Client: My target is a nuclear transport factor 2 family protein from the Terrabacteria group, possibly just one domain of it: MTPKELFDRQMEYLQAKAVDPLIDNNYNEDAELISLVGDPFVVKGSAALKTHFRNYLAQTGDFQEIVLTKVVETEDTFAVEAQVTLNQNGQIIQIGVYDAFHLQNGKIARHFTGIK

My starting binder is a nanobody: QVQLVESGGGSAQPGGSLRLSCAVSGSISNIFLAGWFRQAPGKQRELVARISVSDGVTNYADSVKGRFTISRDNGWNTVYLQSNSLKPEDSAVYYCNVGGRNSEELVFRSYWGQGTQVTVSS

Computed backbone of the complex, before any changes:
């Protein structure tokens, strides 16, 4: 599975808010998410990643649109800058995000994330 | 214009069945995801079932596993939710959701129906 193919599946899972398949199918069991949103922090391992994404997706509301404004792909990396439009109980929120995914063995080993 | 129209909702007795349908019309260049969500009064919208076009994988909320089945026709013109062994806790507005994109524009869009009510008497 190429980094682009995995990223497309990542977008499918996020839009569906399907946390269990998101983590089980896309992330290595010992994968790390490194966040630079606010104070930096790290989430490691499938169980912690599931908890993190459940909390995150409970707060996002509905994904309305995701526009990739910058894309970088290598043999084992996919990185994006994107504009995300969310509908939170009728309120439209737009945010810019950065995400980078480093793959090992066809799954995410490291995921870097931040906000513009 | 993309339109999603849900049907098949209504009233059921506990233990009964309903088949929900979602008719997808309009121009979507690539459908990659279809799903059903529900929202009961005073609760957040929750995933019920989803099916991925890219890998055919289905996912179900724990509360409906073994009772509900998502499916679709070959052209992704209609998405179904077979809802068996219904419980009063299944009462909610059910929404169809489809994810699509235009790869040339690198845009991912989510489309939602207006909902169909399912009411299971106590």
């Amino acid at each position: 599975m190429t980094p682009k193919e995995l990223f497309d599946r990542q977008m499918e899972y996020l839009q569906a808010k399907a946390v269990d398949p998101l983590i089980d199918n896309n992330y290595n069991e010992d994968a790390e998410l490194i966040s630079l949103v606010g104070d930096p922090f790290v989430v490691k391992g499938s169980a912690a990643l599931k908890t993190h994404f459940r909390n995150y997706l409970a707060q996002t509301g509905d994904f309305q649109e995701i526009v990739l404004t910058k894309v970088v792909e290598t043999e084992d990396t996919f990185a994006v800058e994107a504009q995300v439009t969310l509908n939170q109980n009728g309120q439209i929120i737009q945010i810019g995000v950065y995400d980078a995914f480093h793959l090992q063995n066809g799954k995410i080993a490291r995921h870097f994330t931040g906000i513009k | 214009q993309v339109q999603l129209v849900e049907s098949g909702g209504g009233s059921a007795q506990p233990g009964g069945s309903l088949r929900l349908s979602c008719a997808v019309s309009g121009s979507i260049s690539n459908i990659f995801l279809a799903g059903w969500f529900r929202q009961a009064p005073g609760k957040q919208r929750e995933l019920v079932a989803r099916i991925s076009v890219s890998d055919g994988v289905t996912n179900y909320a724990d509360s409906v596993k073994g009772r509900f089945t998502i499916s679709r026709d070959n052209g992704w013109n209609t998405v179904y939710l077979q809802s068996n062994s219904l419980k009063p806790e299944d009462s909610a507005v059910y929404y169809c959701n489809v994810g699509g994109r235009n790869s040339e524009e690198l845009v991912f869009r989510s489309y939602w129906g207006q909902g169909t009510q399912v009411t299971v008497s106590s």

Numbering runs sequentially along each chain, with no antibody scheme. How does it sit?

Consultant: It spans a helix and a neighbouring strand. The binder's CDR1 and CDR2 loops face the helical stretch around target Glu12, Tyr13 and Ala16. In CDR3, binder Leu106, Phe108 and Ser110 form backbone hydrogen bonds with target Leu68, Ile66 and Gln64. Binder Arg45, Asp55, Arg101 and Arg109 make salt bridges to target Asp62, Arg9, Asp8 and Glu65, respectively. All structures and shifts in binding here are computed predictions, with no measurement to confirm them.

Client: The first step is Gly99His, in the binder's CDR3. What happens?

Consultant: The modelled interface improves greatly. Glycine, with no side chain, only grazes target Gln15, whereas histidine hydrogen-bonds to it. Binder Phe108 also settles against Gln15, and binder Arg50 bonds to the backbone of target Ala16, though some contacts with target Glu12 and Glu65 fade. Histidine probably fills unused space beside the helix. This becomes the baseline.

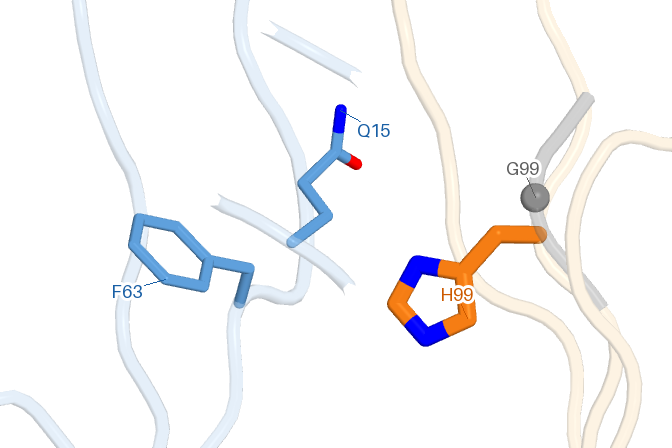
Gly99His beside target Gln15 and Phe63, with the old residue in gray, the new in orange and target residues in blue. Dashes in these pictures mark polar contacts in a single prediction; some don't hold up in repeat predictions, and the text doesn't count them.

Client: What about Arg109Lys, further along CDR3?

Consultant: The predicted effect is negative. Arginine lies against target Glu65 and forms a salt bridge with it, while lysine hardly reaches Glu65 or Gln64. The charge is the same, so arginine's longer reach and broader tip probably matter here. The baseline stands.

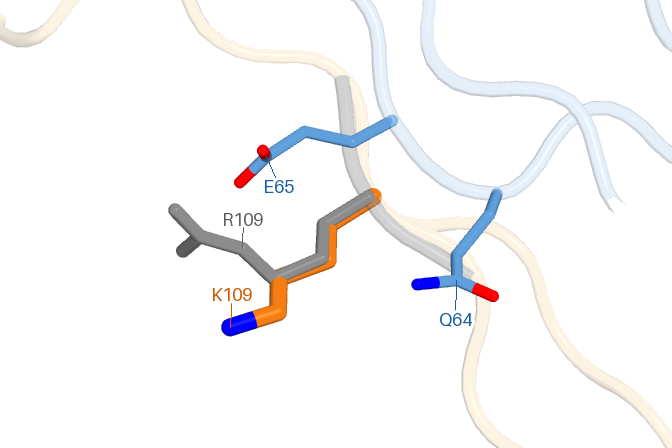
Arg109Lys with target Gln64 and Glu65.

Client: And Phe32Ser + Arg50Ala + Phe108Lys, one in each CDR?

Consultant: That is predicted to be damaging. Ser32 still touches target Glu12 but loses Gln15, and Ala50 cannot hydrogen-bond to the backbone of target Ala16. Lys108 keeps the backbone bond to target Ile66 but gives up the ring's packing on Met11, Gln15 and Ile66. Binder Arg101 also loses its salt bridge. Reduced packing is a plausible cause, though no single edit can be blamed.

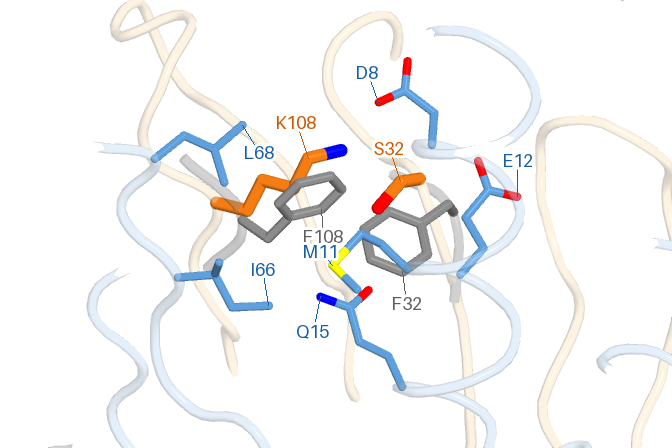
Phe108Lys and Phe32Ser among target Asp8, Met11, Glu12, Gln15, Ile66 and Leu68.

Client: How does Ser110Ile fare?

Consultant: The modelled interface deteriorates sharply. This CDR3 residue keeps its backbone bond to target Gln64, and isoleucine even adds packing on Phe63 and Gln64, so the contacts don't explain the loss. A bulky, branched side chain may sit poorly at this end of the paired strands. Serine stays.

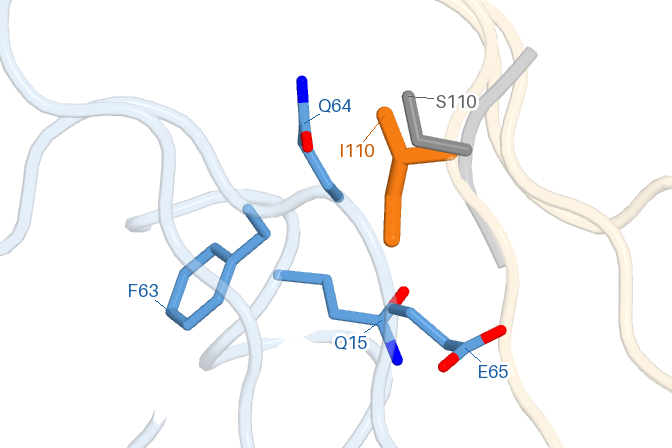
Ser110Ile near target Gln15, Phe63, Gln64 and Glu65.

Client: Suppose CDR3 takes Arg101Tyr + Phe108Tyr + Arg109Lys.

Consultant: The combination is predicted to be tolerated, with no real gain, so the baseline holds. Tyr101 and Lys109 give up the salt bridges to target Asp8 and Glu65, although the lysine still rests on Glu65. Tyr108 preserves the aromatic packing and extends it to target Leu68. Since Arg109Lys alone is unfavorable, something here seems to compensate, perhaps that wider packing.

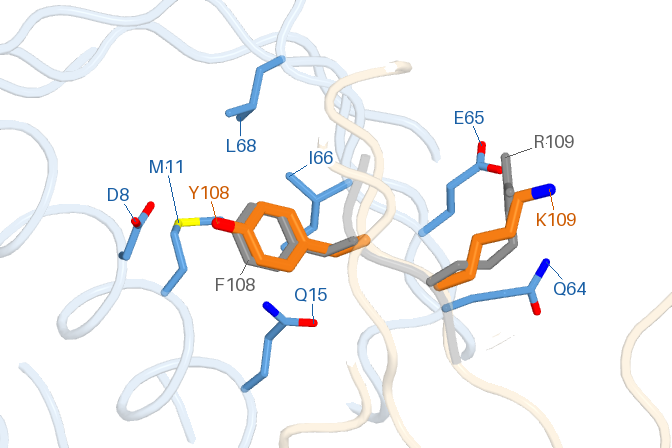
Phe108Tyr and Arg109Lys with target Asp8, Met11, Gln15 and the strand around Glu65.

Client: What comes of Phe32Trp + Arg109Lys + Ser110Asn?

Consultant: The predicted effect is strongly negative. The variant has no reliable placement on the target, so I can't describe new contacts. It enlarges the ring lying on target Glu12 and Gln15, replaces the arginine paired with Glu65 and alters the residue opposite Gln64. Any of these could contribute.

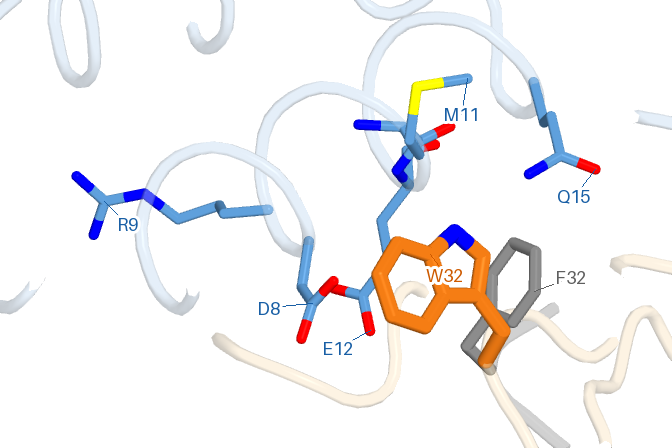
Phe32Trp near target Asp8, Arg9, Met11, Glu12 and Gln15.

Client: And Phe32Leu + Phe108Gly?

Consultant: That pair is predicted to be severely damaging, and the binding pose becomes uncertain. In the baseline both rings press on target Gln15, with binder Phe108 also covering target Met11 and Ile66. Glycine removes that side chain entirely and makes the backbone more flexible, a likely cost, though the leucine's share is unknown.

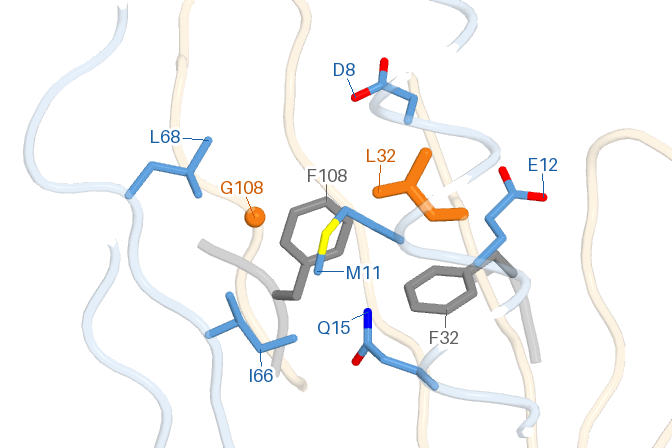
Phe108Gly and Phe32Leu with target Asp8, Met11, Glu12, Gln15, Ile66 and Leu68.

Client: Next is Leu33Glu + Ser110Pro.

Consultant: The modelled interface deteriorates badly, leaving no trustworthy pose. Binder Leu33, in CDR1, normally rests on target Ala16, and glutamate would put a charge against that nonpolar spot. Proline has no amide hydrogen, which could disrupt backbone pairing with target Gln64. Both explanations are inferences from the baseline.

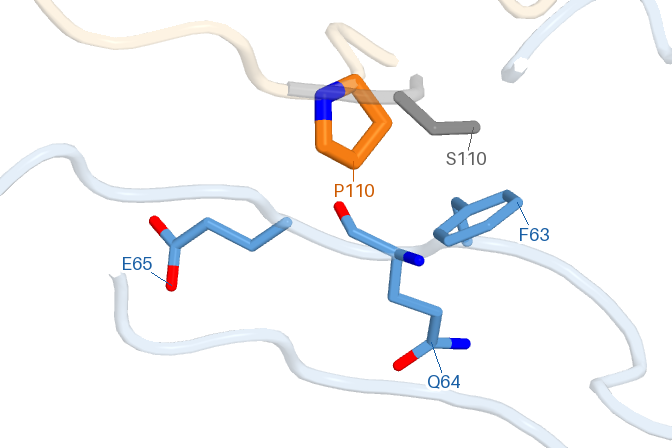
Ser110Pro opposite target Phe63, Gln64 and Glu65.

Client: What does Ser54His + Val107Thr + Phe108Ile do?

Consultant: It has a large negative predicted effect. His54, in CDR2, gains packing on target Arg9 and a backbone hydrogen bond to Glu12. Thr107 shifts from target Val67 to Glu65. Ile108 keeps its backbone bond, but of the ring's packing only that on target Met11 survives. Isoleucine may be too short to span helix and strand, although that edit isn't isolated.

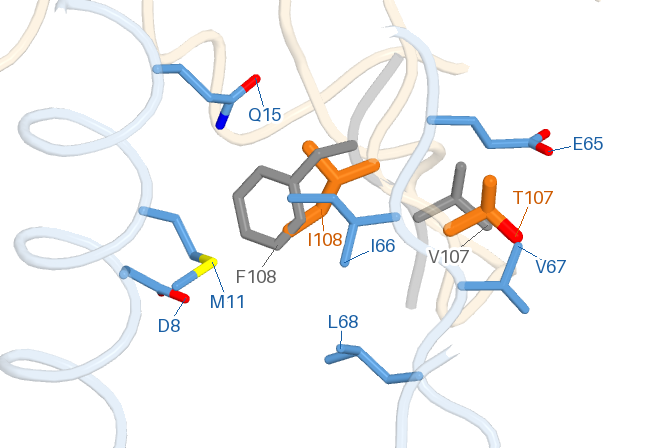
Phe108Ile and Val107Thr with target Asp8, Met11, Gln15 and Glu65 through Leu68.

Client: How about Phe32Tyr + Val107Ile + Phe108Pro?

Consultant: This is predicted to be highly damaging, with no dependable docking arrangement. The first two edits are conservative changes to residues touching the target's helix and its Val67. Proline at binder position 108 is my main suspect, because it removes both the ring and the amide hydrogen available for pairing with target Ile66.

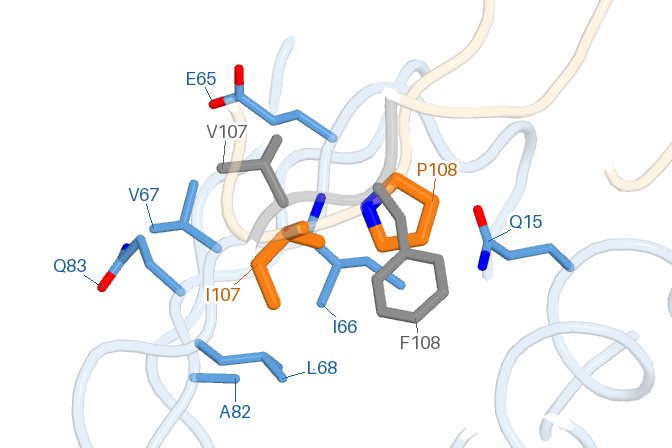
Phe108Pro and Val107Ile, laid onto the baseline's pose, near target Gln15, Glu65 through Leu68, Ala82 and Gln83.

Client: And His99Asp + Arg109Asn?

Consultant: The modelled interface deteriorates greatly, and the binder's position is unresolved. The edits replace the partners of target Gln15 and Glu65 with shorter side chains. They also make CDR3 more negative against an already acidic surface, which may add repulsion.

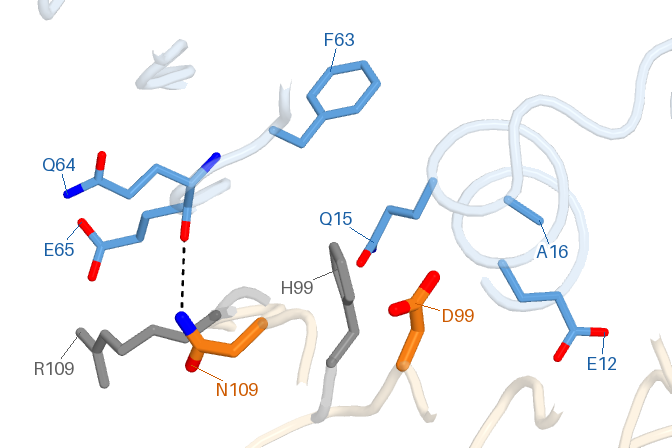
Arg109Asn and His99Asp with target Glu12, Gln15, Ala16, Phe63, Gln64 and Glu65.

Client: What about His99Leu + Arg101Asn + Arg109Asn?

Consultant: The predicted effect is strongly negative here too, again without a credible pose. Leucine's side chain cannot hydrogen-bond to target Gln15, and the asparagines cannot form salt bridges with target Asp8 and Glu65. Losing these polar links together may be too much. The baseline is still Gly99His alone.

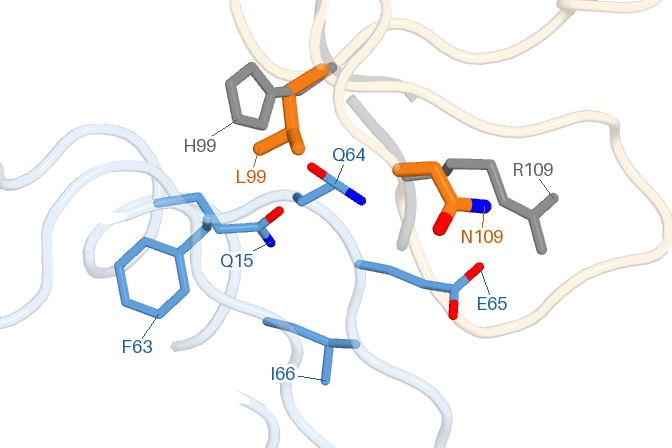
His99Leu and Arg109Asn, laid onto the baseline's pose, beside target Gln15 and Phe63 through Ile66.

Client: Take Leu33Thr by itself.

Consultant: It is predicted to be very damaging. Leucine packs on target Ala16, while the shorter, more polar threonine only skims Ala16 and Glu12. Binder Phe32 and Phe108 also lose their packing on target Gln15, and binder His99 merely touches it instead of hydrogen-bonding. That suggests leucine supports the whole cluster around this part of the helix.

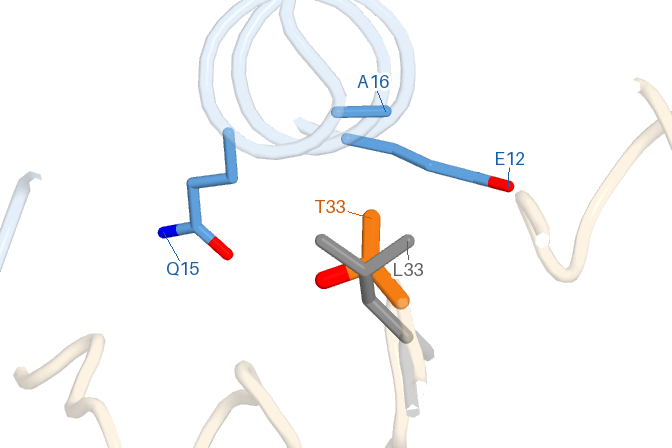
Leu33Thr facing target Glu12, Gln15 and Ala16.

Client: In CDR2, what does Ser52Val + Ser54Arg give?

Consultant: The pair is predicted to be advantageous and joins the baseline. Ser54 scarcely meets target Glu12, but arginine forms a salt bridge with it and lies along target Arg9. Val52 brushes target Tyr13 and Ala16, where serine has no steady contact. Binder His99 trades its Gln15 bond for packing on target Phe63, and binder Phe108 reaches target Leu68. The salt bridge is the likeliest benefit, though the edits come together.

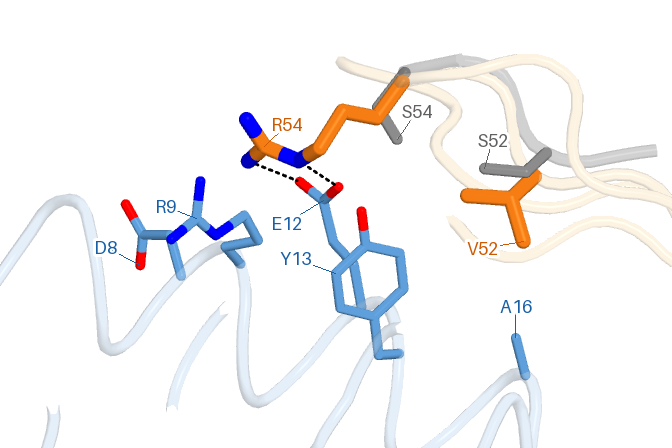
Ser54Arg and Ser52Val with target Asp8, Arg9, Glu12, Tyr13 and Ala16.

Client: On that baseline, what about Ile28Thr + Arg50Phe + Val107Ile?

Consultant: The modelled interface improves, and all three edits carry forward. Binder position 28, in CDR1, has no lasting target contact either way, and Ile107 touches target Glu65 and Val67 as valine does. Phe50 still packs on target Ala16 but lacks arginine's bond to its backbone. Binder Asn59 now supplies such a bond, and binder Val57 gains packing on target Tyr13 and Pro21. CDR2 appears to seat more closely, but I can't credit one edit.

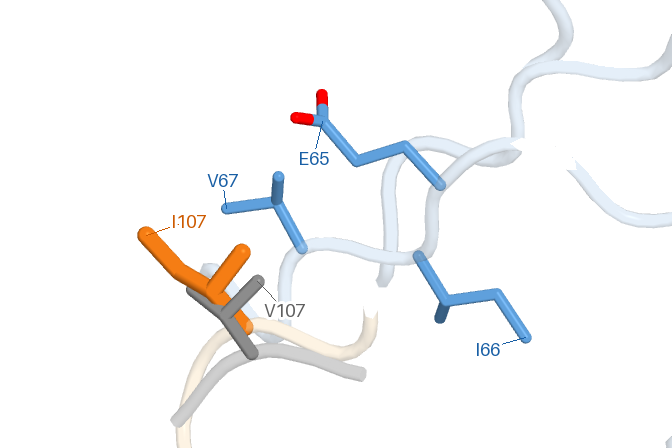
Val107Ile against target Glu65, Ile66 and Val67.

Client: Then Phe32Glu + Asn59Ala?

Consultant: The predicted effect is negative, so neither is kept. Glu32 replaces the ring's packing on target Glu12 and Gln15 with a like charge near Glu12. Ala59 still touches target Ala18 but loses asparagine's hydrogen bonds to the backbone of Ala16 and Lys17. Repulsion and lost bonding could both contribute.

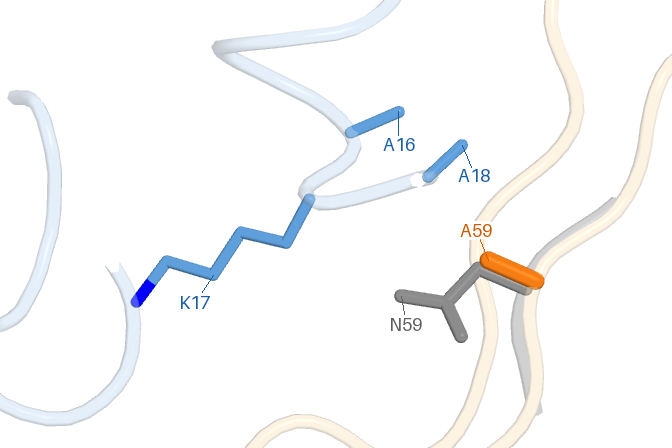
Asn59Ala beside target Ala16, Lys17 and Ala18.

Client: What happens with Leu106Arg, in CDR3?

Consultant: It is predicted to be tolerated, leaving the baseline unchanged. The backbone bond to target Leu68 persists, and arginine adds packing on Leu68 and Val71. Meanwhile binder Arg101 loses its salt bridge to target Asp8, and binder Ile107 slips off target Glu65. Gains and losses may cancel.

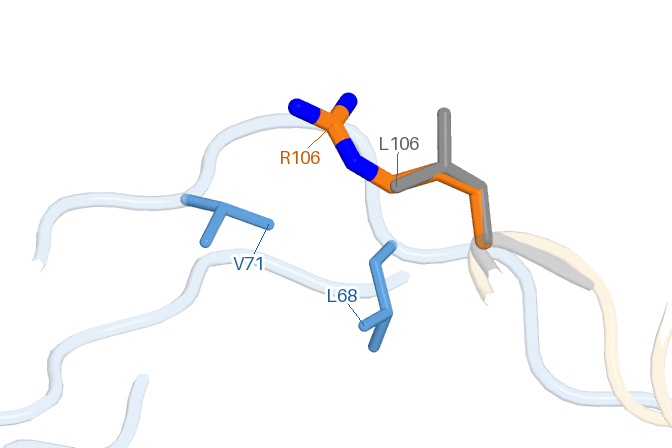
Leu106Arg with target Leu68 and Val71.

Client: And Phe32Tyr + Arg109Gln?

Consultant: The predicted effect is neutral, and the baseline stays. Tyr32 keeps the packing on target Glu12 and Gln15 and adds a hydrogen bond to Gln15. Gln109 loses the salt bridge but still lies on target Glu65 and bonds to the backbone of Gln64. The new bonds may offset the lost charge pair.

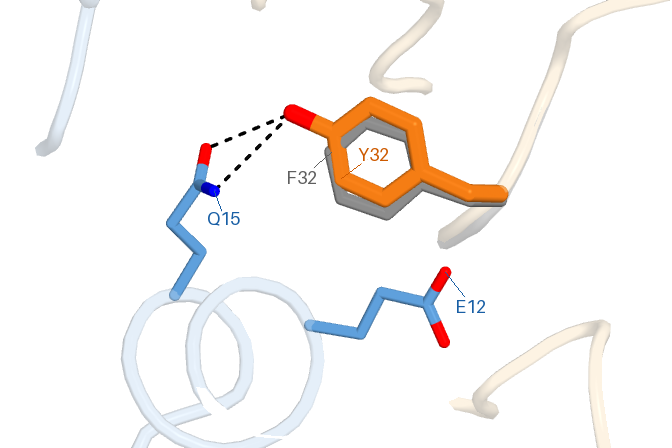
Phe32Tyr against target Glu12 and Gln15.

Client: Which design comes out best overall?

Consultant: The one carrying Ile28Thr + Arg50Phe + Ser52Val + Ser54Arg + Gly99His + Val107Ile. It is predicted to be far better than the start, with a confidently modelled interface in which binder His99 again hydrogen-bonds to target Gln15. Its sequence is: QVQLVESGGGSAQPGGSLRLSCAVSGSTSNIFLAGWFRQAPGKQRELVAFIVVRDGVTNYADSVKGRFTISRDNGWNTVYLQSNSLKPEDSAVYYCNVHGRNSEELIFRSYWGQGTQVTVSS

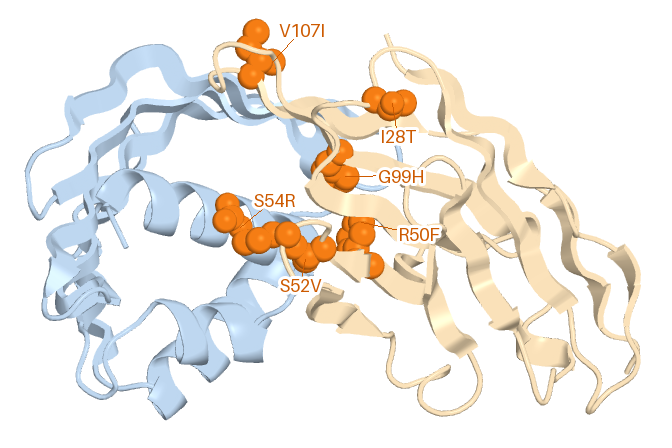
The whole final complex, with the target pale blue, the binder pale orange and side chains that differ from the start as orange spheres.

Client: So what does this target want from a binder?

Consultant: The predictions favor a CDR3 that pairs through its backbone with target Gln64, Ile66 and Leu68, with an aromatic ring at binder position 108 spanning target Met11, Gln15 and Ile66. Binder position 110 does best as a small serine, while 106 accepts leucine or arginine. Against the helix, they favor histidine at binder 99, leucine at 33 and phenylalanine or tyrosine at 32.

In CDR2, the favored arrangement has Arg54 paired with target Glu12, Phe50 on target Ala16 and Asn59 bonding to the backbone there. Binder arginines at 101 and 109 suit target Asp8 and Glu65, though both can be replaced when accompanying edits appear to compensate.

The predictions argue against shortening Leu33, putting isoleucine at 110 or swapping Arg109 for lysine on its own. With less certainty, because those edits come in combinations, they also discourage losing the ring at 108, placing proline in the paired stretch of CDR3, and adding acidic side chains at binder positions 32, 33 or 99.